The target is a bacterial transcobalamin-like C-terminal domain-containing protein, with the sequence: MDLVTVQITGGPSTSVAWTQGMNVQQAMELAYVAINNSQQFTYALQYYGSYGYLVMMINETYDSFFSSSAPYWYWELLVNGQPSSLGIDSEILNPGDEVTFQFSQYSANLHSKSSLQVKFDNQLKRD

The starting binder is a 113-residue nanobody (VHH): QVQLQESGGGLVQPGGSLRLSCAASGTFAVYSVLGWYRQAPGKERELVASILLDILKSYAESVEGRFTISRDNVKNTLYLQMNSLKPEDTAMYYCRDETTGSWGQGTQVTVSS

Co-folded model of the target and the binder:
């Protein structure tokens, strides 16, 4: 049986059956069912148009895309240890692939200070 | 590896505006951190602005409020809108994919009366 691994850095890891054309989102759905314990693994997605679906929360740890100030944190998708070039709904997996979500910080290495400006208004609008 | 090419530089008077573009030969990664840098003659290259997706943005203090970084994921292009330009903004401007370490070749911006 061909498998892929879904793992959370510092959290659960499980293997699920691979099928031709499977993407990361489908692997996450199978991992949720396989773990069968929302206290160990649950997630929420946010839709970002041409970026597709991004993971906004795993196990009650939320990204900070809507925070008005630093530091900013987000759920980064890695495939075989490399940052993904695609959203979870477009990243196609091969047999043996390892999918990792890690809670990463957006770093701005500026000489005078680090500052982040998130595009946000009172109508909860995204670009 | 993604190749980057800047365009949109030129000569402009103080107070003017320019829009720089950075086209990639491949697709920028969704989670790539992208940036604009500049280098004036005799100075070190400095980070001017950075962006993650088109949501999280950061600016050098010297350009905050005047420059806007943006990304068009459909066109696979990074932009820098530069308003209220000053002679101190004169430099070669480079785009960079911080995640891959790739650099563009640069585009010259000259602000003089």
């Amino acid at each position: 049986m061909d498998l892929v691994t879904v793992q959370i850095t510092g959290g659960p890891s499980t293997s699920v059956a691979w099928t031709q054309g499977m993407n990361v989102q489908q692997a996450m759905e199978l991992a949720y069912v396989a773990i069968n314990n929302s206290q160990q693994f649950t997630y929420a997605l946010q839709y970002y148009g041409s970026y597709g679906y991004l993971v906004m929360m795993i196990n009650e740890t939320y990204d900070s895309f809507f925070s008005s100030s630093a530091p900013y944190w987000y759920w980064e998708l890695l495939v075989n240890g490399q940052p993904s070039s695609l959203g979870i709904d477009s990243e196609i997996l091969n047999p043996g692939d390892e999918v990792t979500f890690q809670f990463s910080q957006y770093s701005a290495n500026l000489h005078s200070k680090s500052s982040l400006q998130v595009k946000f208004d009172n109508q909860l609008k995204r670009d | 590896q993604v190749q980057l090419q800047e365009s949109g530089g030129g000569l402009v008077q103080p107070g003017g505006s320019l829009r720089l573009s950075c086209a990639a030969s491949g697709t920028f990664a969704v989670y790539s951190v992208l940036g604009w840098y500049r280098q004036a003659p005799g100075k070190e290259r400095e980070l001017v602005a950075s962006i993650l997706l088109d949501i999280l943005k950061s600016y050098a203090e010297s350009v905050e409020g005047r420059f806007t970084i943006s990304r068009d994921n459909v066109k696979n292009t990074l932009y820098l809108q530069m308003n209220s330009l000053k002679p101190e903004d004169t430099a070669m401007y480079y785009c960079r994919d911080e995640t891959t370490g790739s650099w563009g070749q640069g585009t010259q911006v000259t602000v003089s009366s």

The site combines aromatic and aliphatic residues on the target's strands (Y48, Y51, L54, Y72, Y74, Y106) with loops carrying F65, P83 to G87, and L110. Numbering is sequential along each chain and follows no antibody scheme. All structures and outcomes here are predictions, with no input from binding measurements. Each trial alters the best design so far, called the parent sequence, and is compared with it.

## Trial 1: F28G and S58P

In the binder, F28 of CDR1 grazes target S85, and S58 of CDR2 rests against target L116. With F28G and S58P, the complex is predicted to be far less stable. No reliable binding mode emerges, so contacts cannot explain the loss, although glycine and proline could each disturb the backbone.

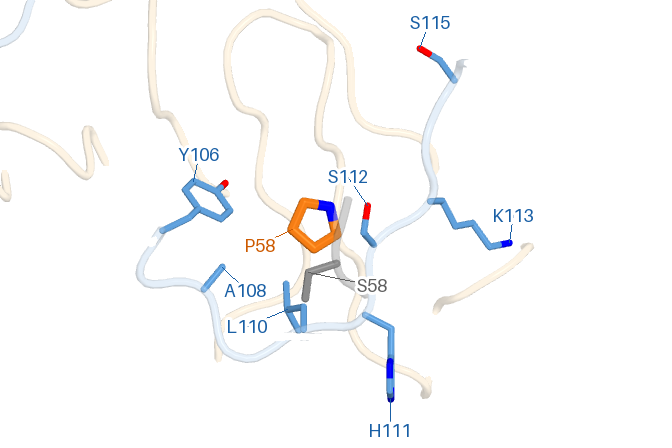
S58P near target Y106, L110 and H111, with the old side chain gray, the new one orange and target residues blue. Only one of the repeated predictions is pictured each time, with dashes for its possible hydrogen bonds; the text counts only contacts that most of the models share.

## Trial 2: L52F and K57I

Both changes lie in CDR2, where L52 meets target F65, Y74 and Y106, and K57 skims Y106 and L116. In predicted binding, the variant is improved, and it becomes the parent sequence. F52 keeps the same aromatic partners, while I57 brushes target S115 and Q117. Binder Y31 also gains contact with target E76, and binder D54 a hydrogen bond to target Y51. Either fuller aromatic packing or removal of the charge could be responsible.

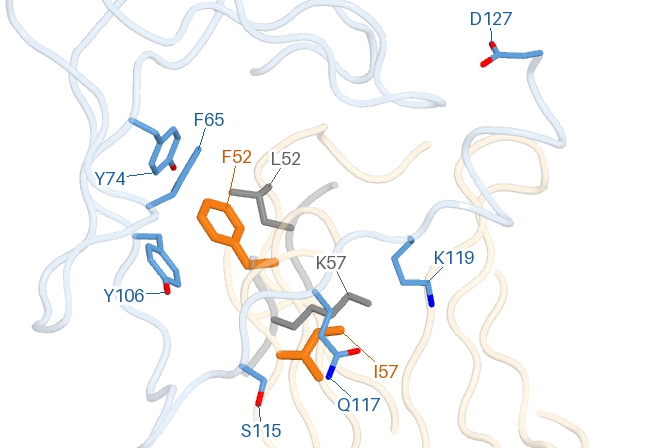
L52F and K57I with target F65, Y74, Y106, S115 and Q117.

## Trial 3: V30I

V30 in CDR1 sits against target L54, S85 and L86, with a backbone hydrogen bond to S84. The calculations indicate that V30I is roughly neutral toward complex formation, and it is not retained. Isoleucine keeps these interactions and reaches target Y51, but binder Y31 loses target L54, perhaps offsetting the gain.

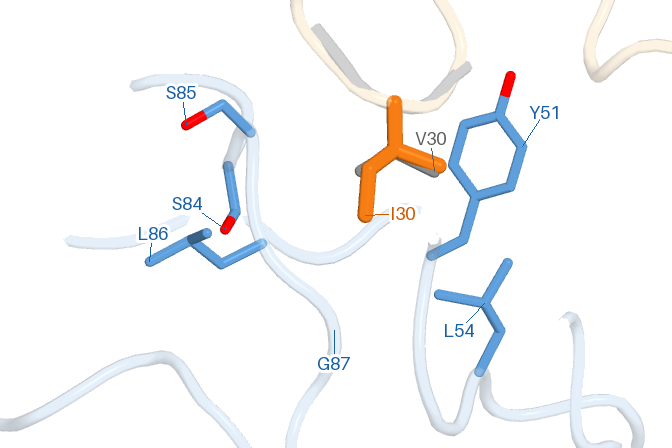
V30I among target Y51, L54 and S84 to L86.

## Trial 4: L56Y

L56 in CDR2 contacts target Y72, Y106 and L116. If the binder acquires L56Y, the complex is expected to be much less stable. The tyrosine lies against target F65 and Y72 and hydrogen-bonds to the F65 backbone, but the binder shifts. The larger ring may not fit the space that leucine occupies.

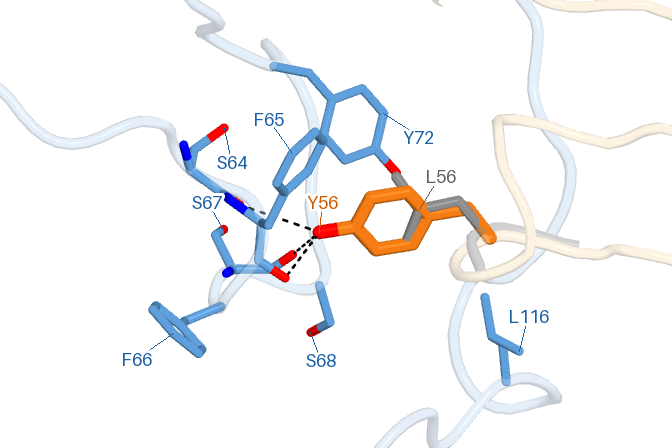
L56Y beside target F65, Y72 and L116.

## Trial 5: L53K

L53 in CDR2 nestles among target Y51, L54 and F65. Predicted binding of the L53K variant is severely impaired. No dependable pose is found, but placing a charge in this hydrophobic patch is probably costly.

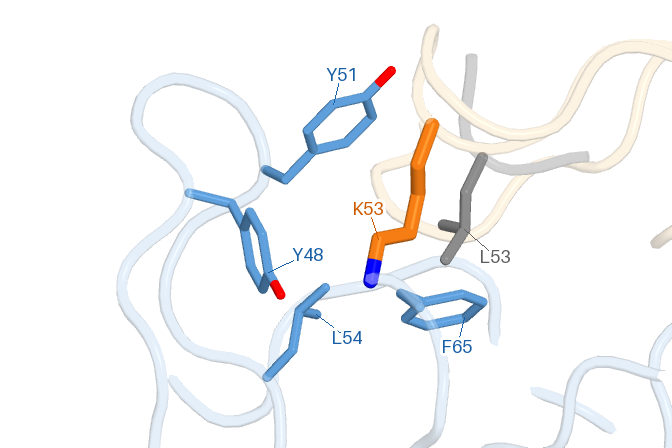
L53K with target Y48, Y51, L54 and F65.

## Trial 6: V30A and L56F

Binder V30 contacts target L54 and the S84 to L86 segment, while binder L56 meets Y72, Y106 and L116. By calculation, the pair strongly disfavors complex formation. In a shifted pose, A30 packs only against L54, its backbone bond moves to S85, and F56 merely grazes target F65. Binder F52 loses target Y74, among other losses that new hydrogen bonds elsewhere apparently cannot offset. Neither change is isolated, though a ring at position 56 again accompanies displacement.

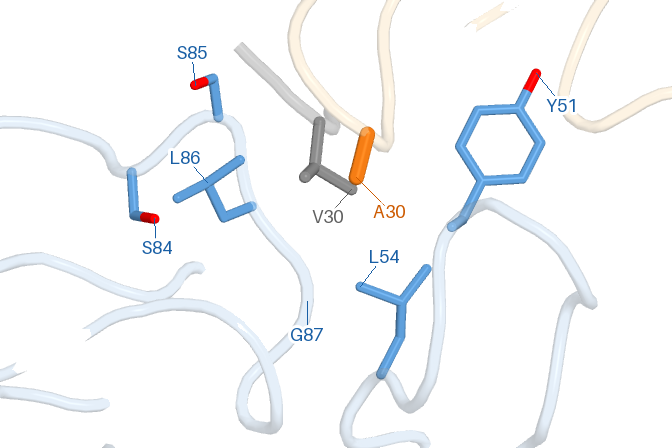
V30A near target L54, S84, S85 and L86.

## Trial 7: A29S and L53I

A29 in CDR1 lightly touches target P83 to S85, and binder L53 contacts target Y51, L54 and F65. With both changes, the modelled complex is far less stable. S29 hydrogen-bonds to the target S84 backbone, and I53 exchanges L54 for Y48. The binder moves and its T27 loses a hydrogen bond to target S85, so the new bond may come at the cost of CDR1 placement.

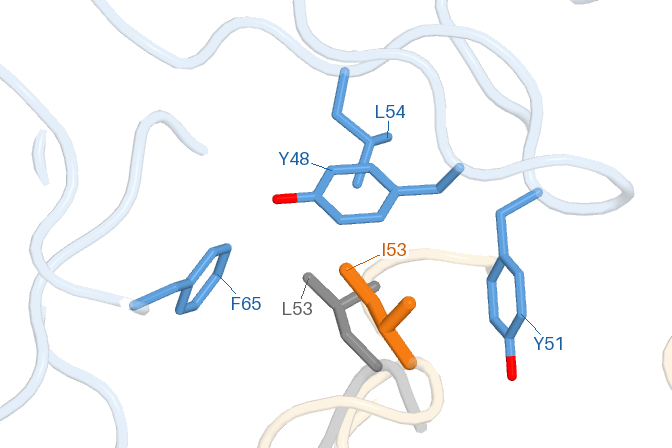
L53I among target Y48, Y51, L54 and F65.

## Trial 8: S50L and S58A

In the parent sequence, CDR2 residues S50 and S58 both meet target L110, S50 only faintly. In predicted binding, the variant is essentially unchanged, and it is set aside. L50 engages L110 more fully, while A58 skims target H111, L116 and Q117. The pose shifts and binder F52 loses target Y74 and Y106, which may cancel any benefit.

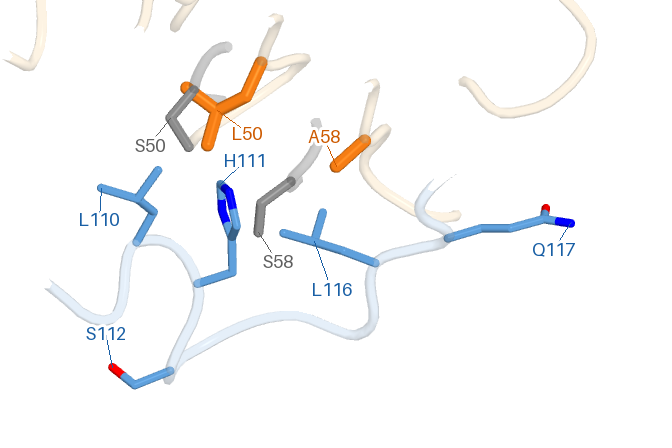
S50L and S58A near target L110, H111, L116 and Q117.

## Trial 9: F52Y

F52Y adds a hydroxyl to the binder ring that lies among target F65, Y74 and Y106. The calculations indicate that it strongly disfavors complex formation. With no credible pose to inspect, one can only infer that this aromatic cluster lacks room or a partner for the polar group.

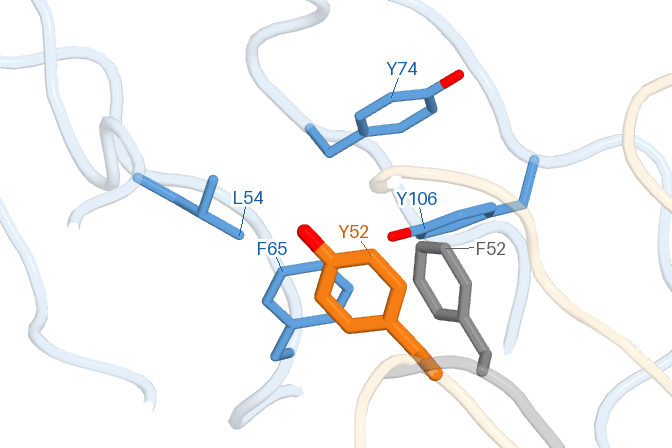
F52Y with target F65, Y74 and Y106.

## Trial 10: F52L and I57A

Binder F52 contacts target F65, Y74 and Y106, whereas I57 only brushes S115 and Q117. Given F52L and I57A, the complex is predicted to be about as stable as before, and the parent sequence stands. L52 keeps only Y106, A57 has no steady partner, and one hydrogen bond elsewhere is traded for another. Since leucine returns at little apparent cost, the gain in trial 2 may owe something to removing K57.

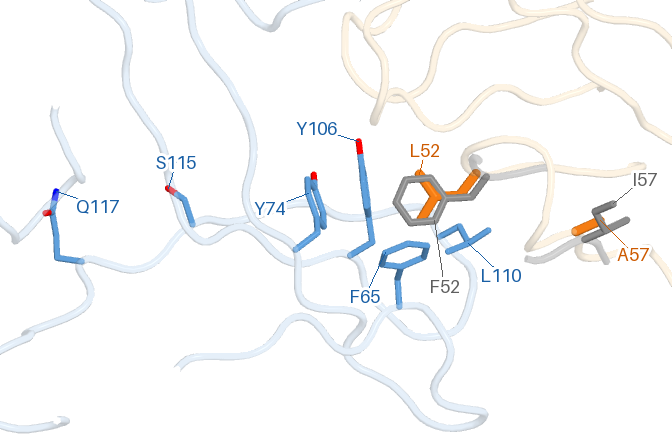
F52L and I57A with target F65, Y74, Y106, S115 and Q117.

## Trial 11: A29S and Y31F

In CDR1, A29 skims target P83 to S85, and Y31 lies against L54, F65, Y74 and E76. Modelled binding of the variant is greatly impaired. F31 keeps those partners and adds a backbone hydrogen bond to target Y106, while S29 makes only glancing contact. As in trial 7, the binder shifts and its T27 loses the bond to target S85, casting suspicion on the shared A29S.

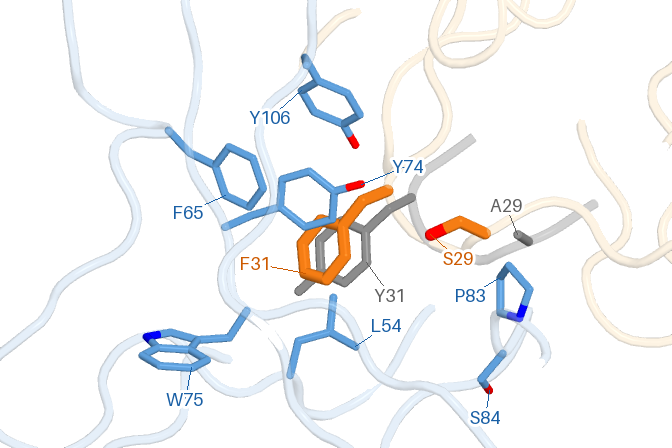
Y31F and A29S with target L54, F65, Y74, P83 and S84.

## Trial 12: I55L

I55 in CDR2 rests on target Y48 and F65. I55L is computed to be about neutral toward complex formation and is not kept. Leucine contacts the same two rings, suggesting that hydrophobic bulk matters more here than branching.

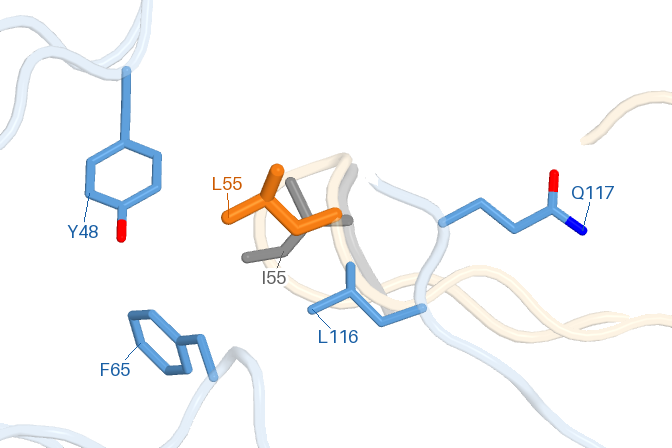
I55L beside target Y48 and F65.

## Trial 13: Y31W and L53Y

Binder Y31 and L53 share target L54 and F65, with Y31 also reaching Y74 and E76, and L53 reaching Y51. With both enlarged, the complex is expected to be far less stable. No convincing pose results. Crowding of the shared patch is plausible, but neither change can be singled out.

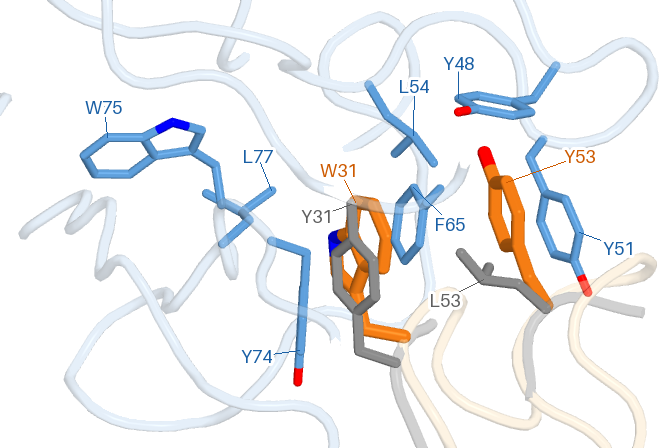
Y31W and L53Y with target Y51, L54, F65 and Y74.

## Trial 14: L53I

L53I now appears alone, replacing the binder leucine that contacts target Y51, L54 and F65. Predicted binding is essentially unchanged, and the parent sequence stays. I53 again trades target L54 for Y48, and binder S58 gains target H111. Either aliphatic isomer seems acceptable, which implicates A29S, alone or in combination, in the loss in trial 7.

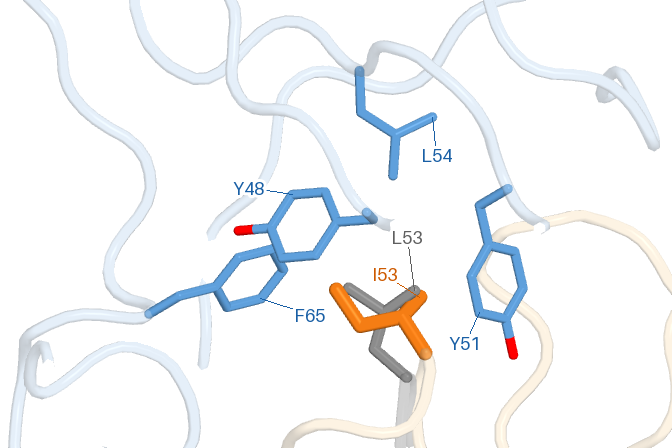
L53I with target Y48, Y51, L54 and F65.

## Trial 15: D54P

D54 in CDR2 lies against target Y51 and hydrogen-bonds to it. The calculations indicate that D54P favors complex formation, and it enters the parent sequence. Proline gives up the bond but contacts both target Y48 and Y51. The pose adjusts, and binder framework residue N73 gains hydrogen bonds to target S50 and S85. A nonpolar ring probably suits the two tyrosines and may also stiffen the loop.

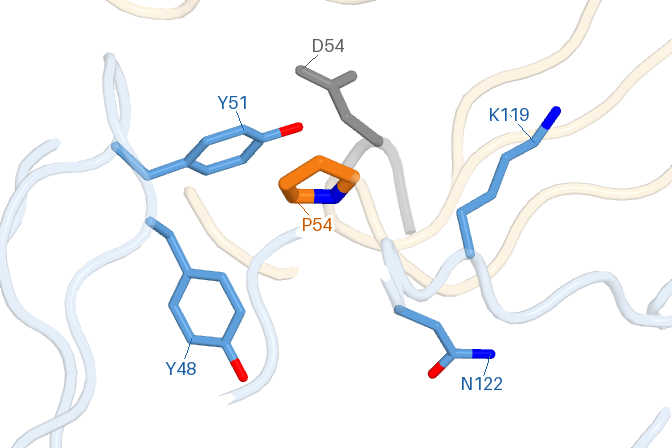
D54P beside target Y48 and Y51.

## Trial 16: A29L and P54N

Binder A29 grazes target P83 to S85, and P54 sits on target Y48 and Y51. If the binder acquires both changes, the predicted complex is much less stable. L29 presses against P83 and S85, while N54 scarcely reaches Y51. Binder V30 loses its backbone bond to target S84, and Y31 and F52 each lose a packing partner. Both crowding in CDR1 and removal of the proline may contribute.

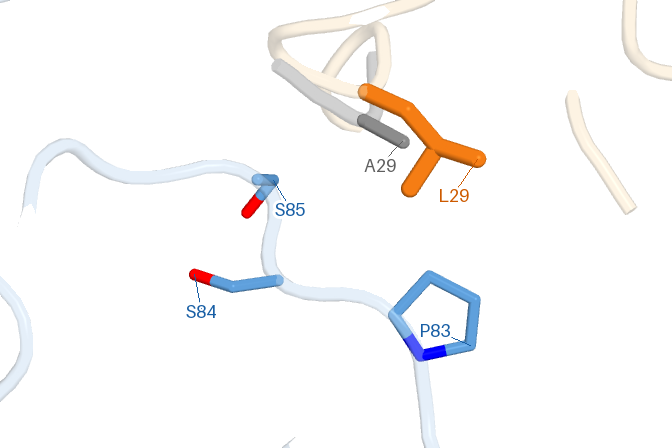
A29L beside target P83, S84 and S85.

## Trial 17: T27P and S50W

T27 in CDR1 contacts and hydrogen-bonds to target S85, while binder S50 just reaches target L110. In predicted binding, the variant is improved, and both changes pass into the parent sequence. P27 stays against S85 without the hydrogen bond, and W50 rests on L110. A more rigid CDR1 or added hydrophobic contact could explain the gain.

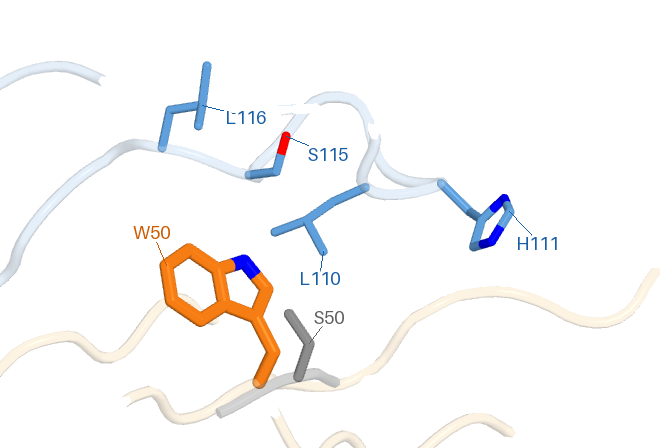
S50W near target L110, H111, S115 and L116.

## Trial 18: W50N

W50N replaces the binder ring lying on target L110 with a small amide. By calculation, it is roughly neutral toward complex formation, so W50 remains. N50 leaves L110 and only brushes target Y106. The tryptophan thus seems dispensable, which points tentatively to T27P as the source of the preceding gain.

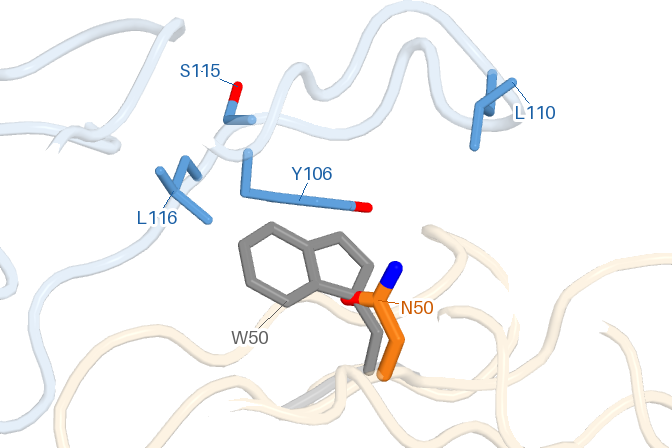
W50N near target Y106 and L110.

## The resulting design and the target's preferences

The best design carries T27P, S50W, L52F, D54P and K57I. It is predicted to bind far better than the starting nanobody, with a confidently modelled interface.

Its sequence is: QVQLQESGGGLVQPGGSLRLSCAASGPFAVYSVLGWYRQAPGKERELVAWIFLPILISYAESVEGRFTISRDNVKNTLYLQMNSLKPEDTAMYYCRDETTGSWGQGTQVTVSS

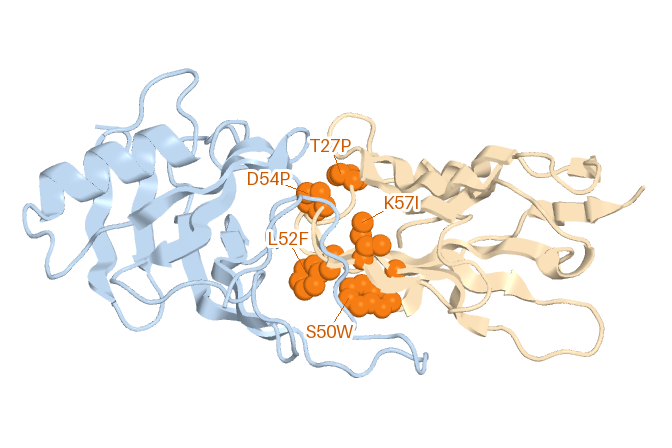
The final complex, with the target pale blue, the binder pale orange and side chains that differ from the start as orange spheres.

The predictions favor a largely hydrophobic surface built from CDR1 and CDR2. Binder Y31 and F52 meet the aromatic cluster around target F65 and Y74, while L53, P54 and I55 together cover target Y48, Y51 and F65, and L56 reaches Y72. Binder V30 and N73 add hydrogen bonds to the target's loops.

In CDR2, the favored side chains are phenylalanine or possibly leucine at 52, leucine or isoleucine at 53 and 55, proline at 54, leucine at 56 and perhaps an uncharged residue at 57. Position 50 is permissive. In CDR1, they are valine or isoleucine at 30, alanine at 29 and probably proline at 27, with tyrosine the safest choice at 31.

The predictions argue against tyrosine at 52, lysine at 53 and aromatic rings at 56. Enlarging residue 29, or 31 and 53 together, and combining G28 with P58 also appear unfavorable, although that evidence comes from paired changes. Overall, this target seems to favor well-fitted nonpolar side chains over additional hydrogen bonds.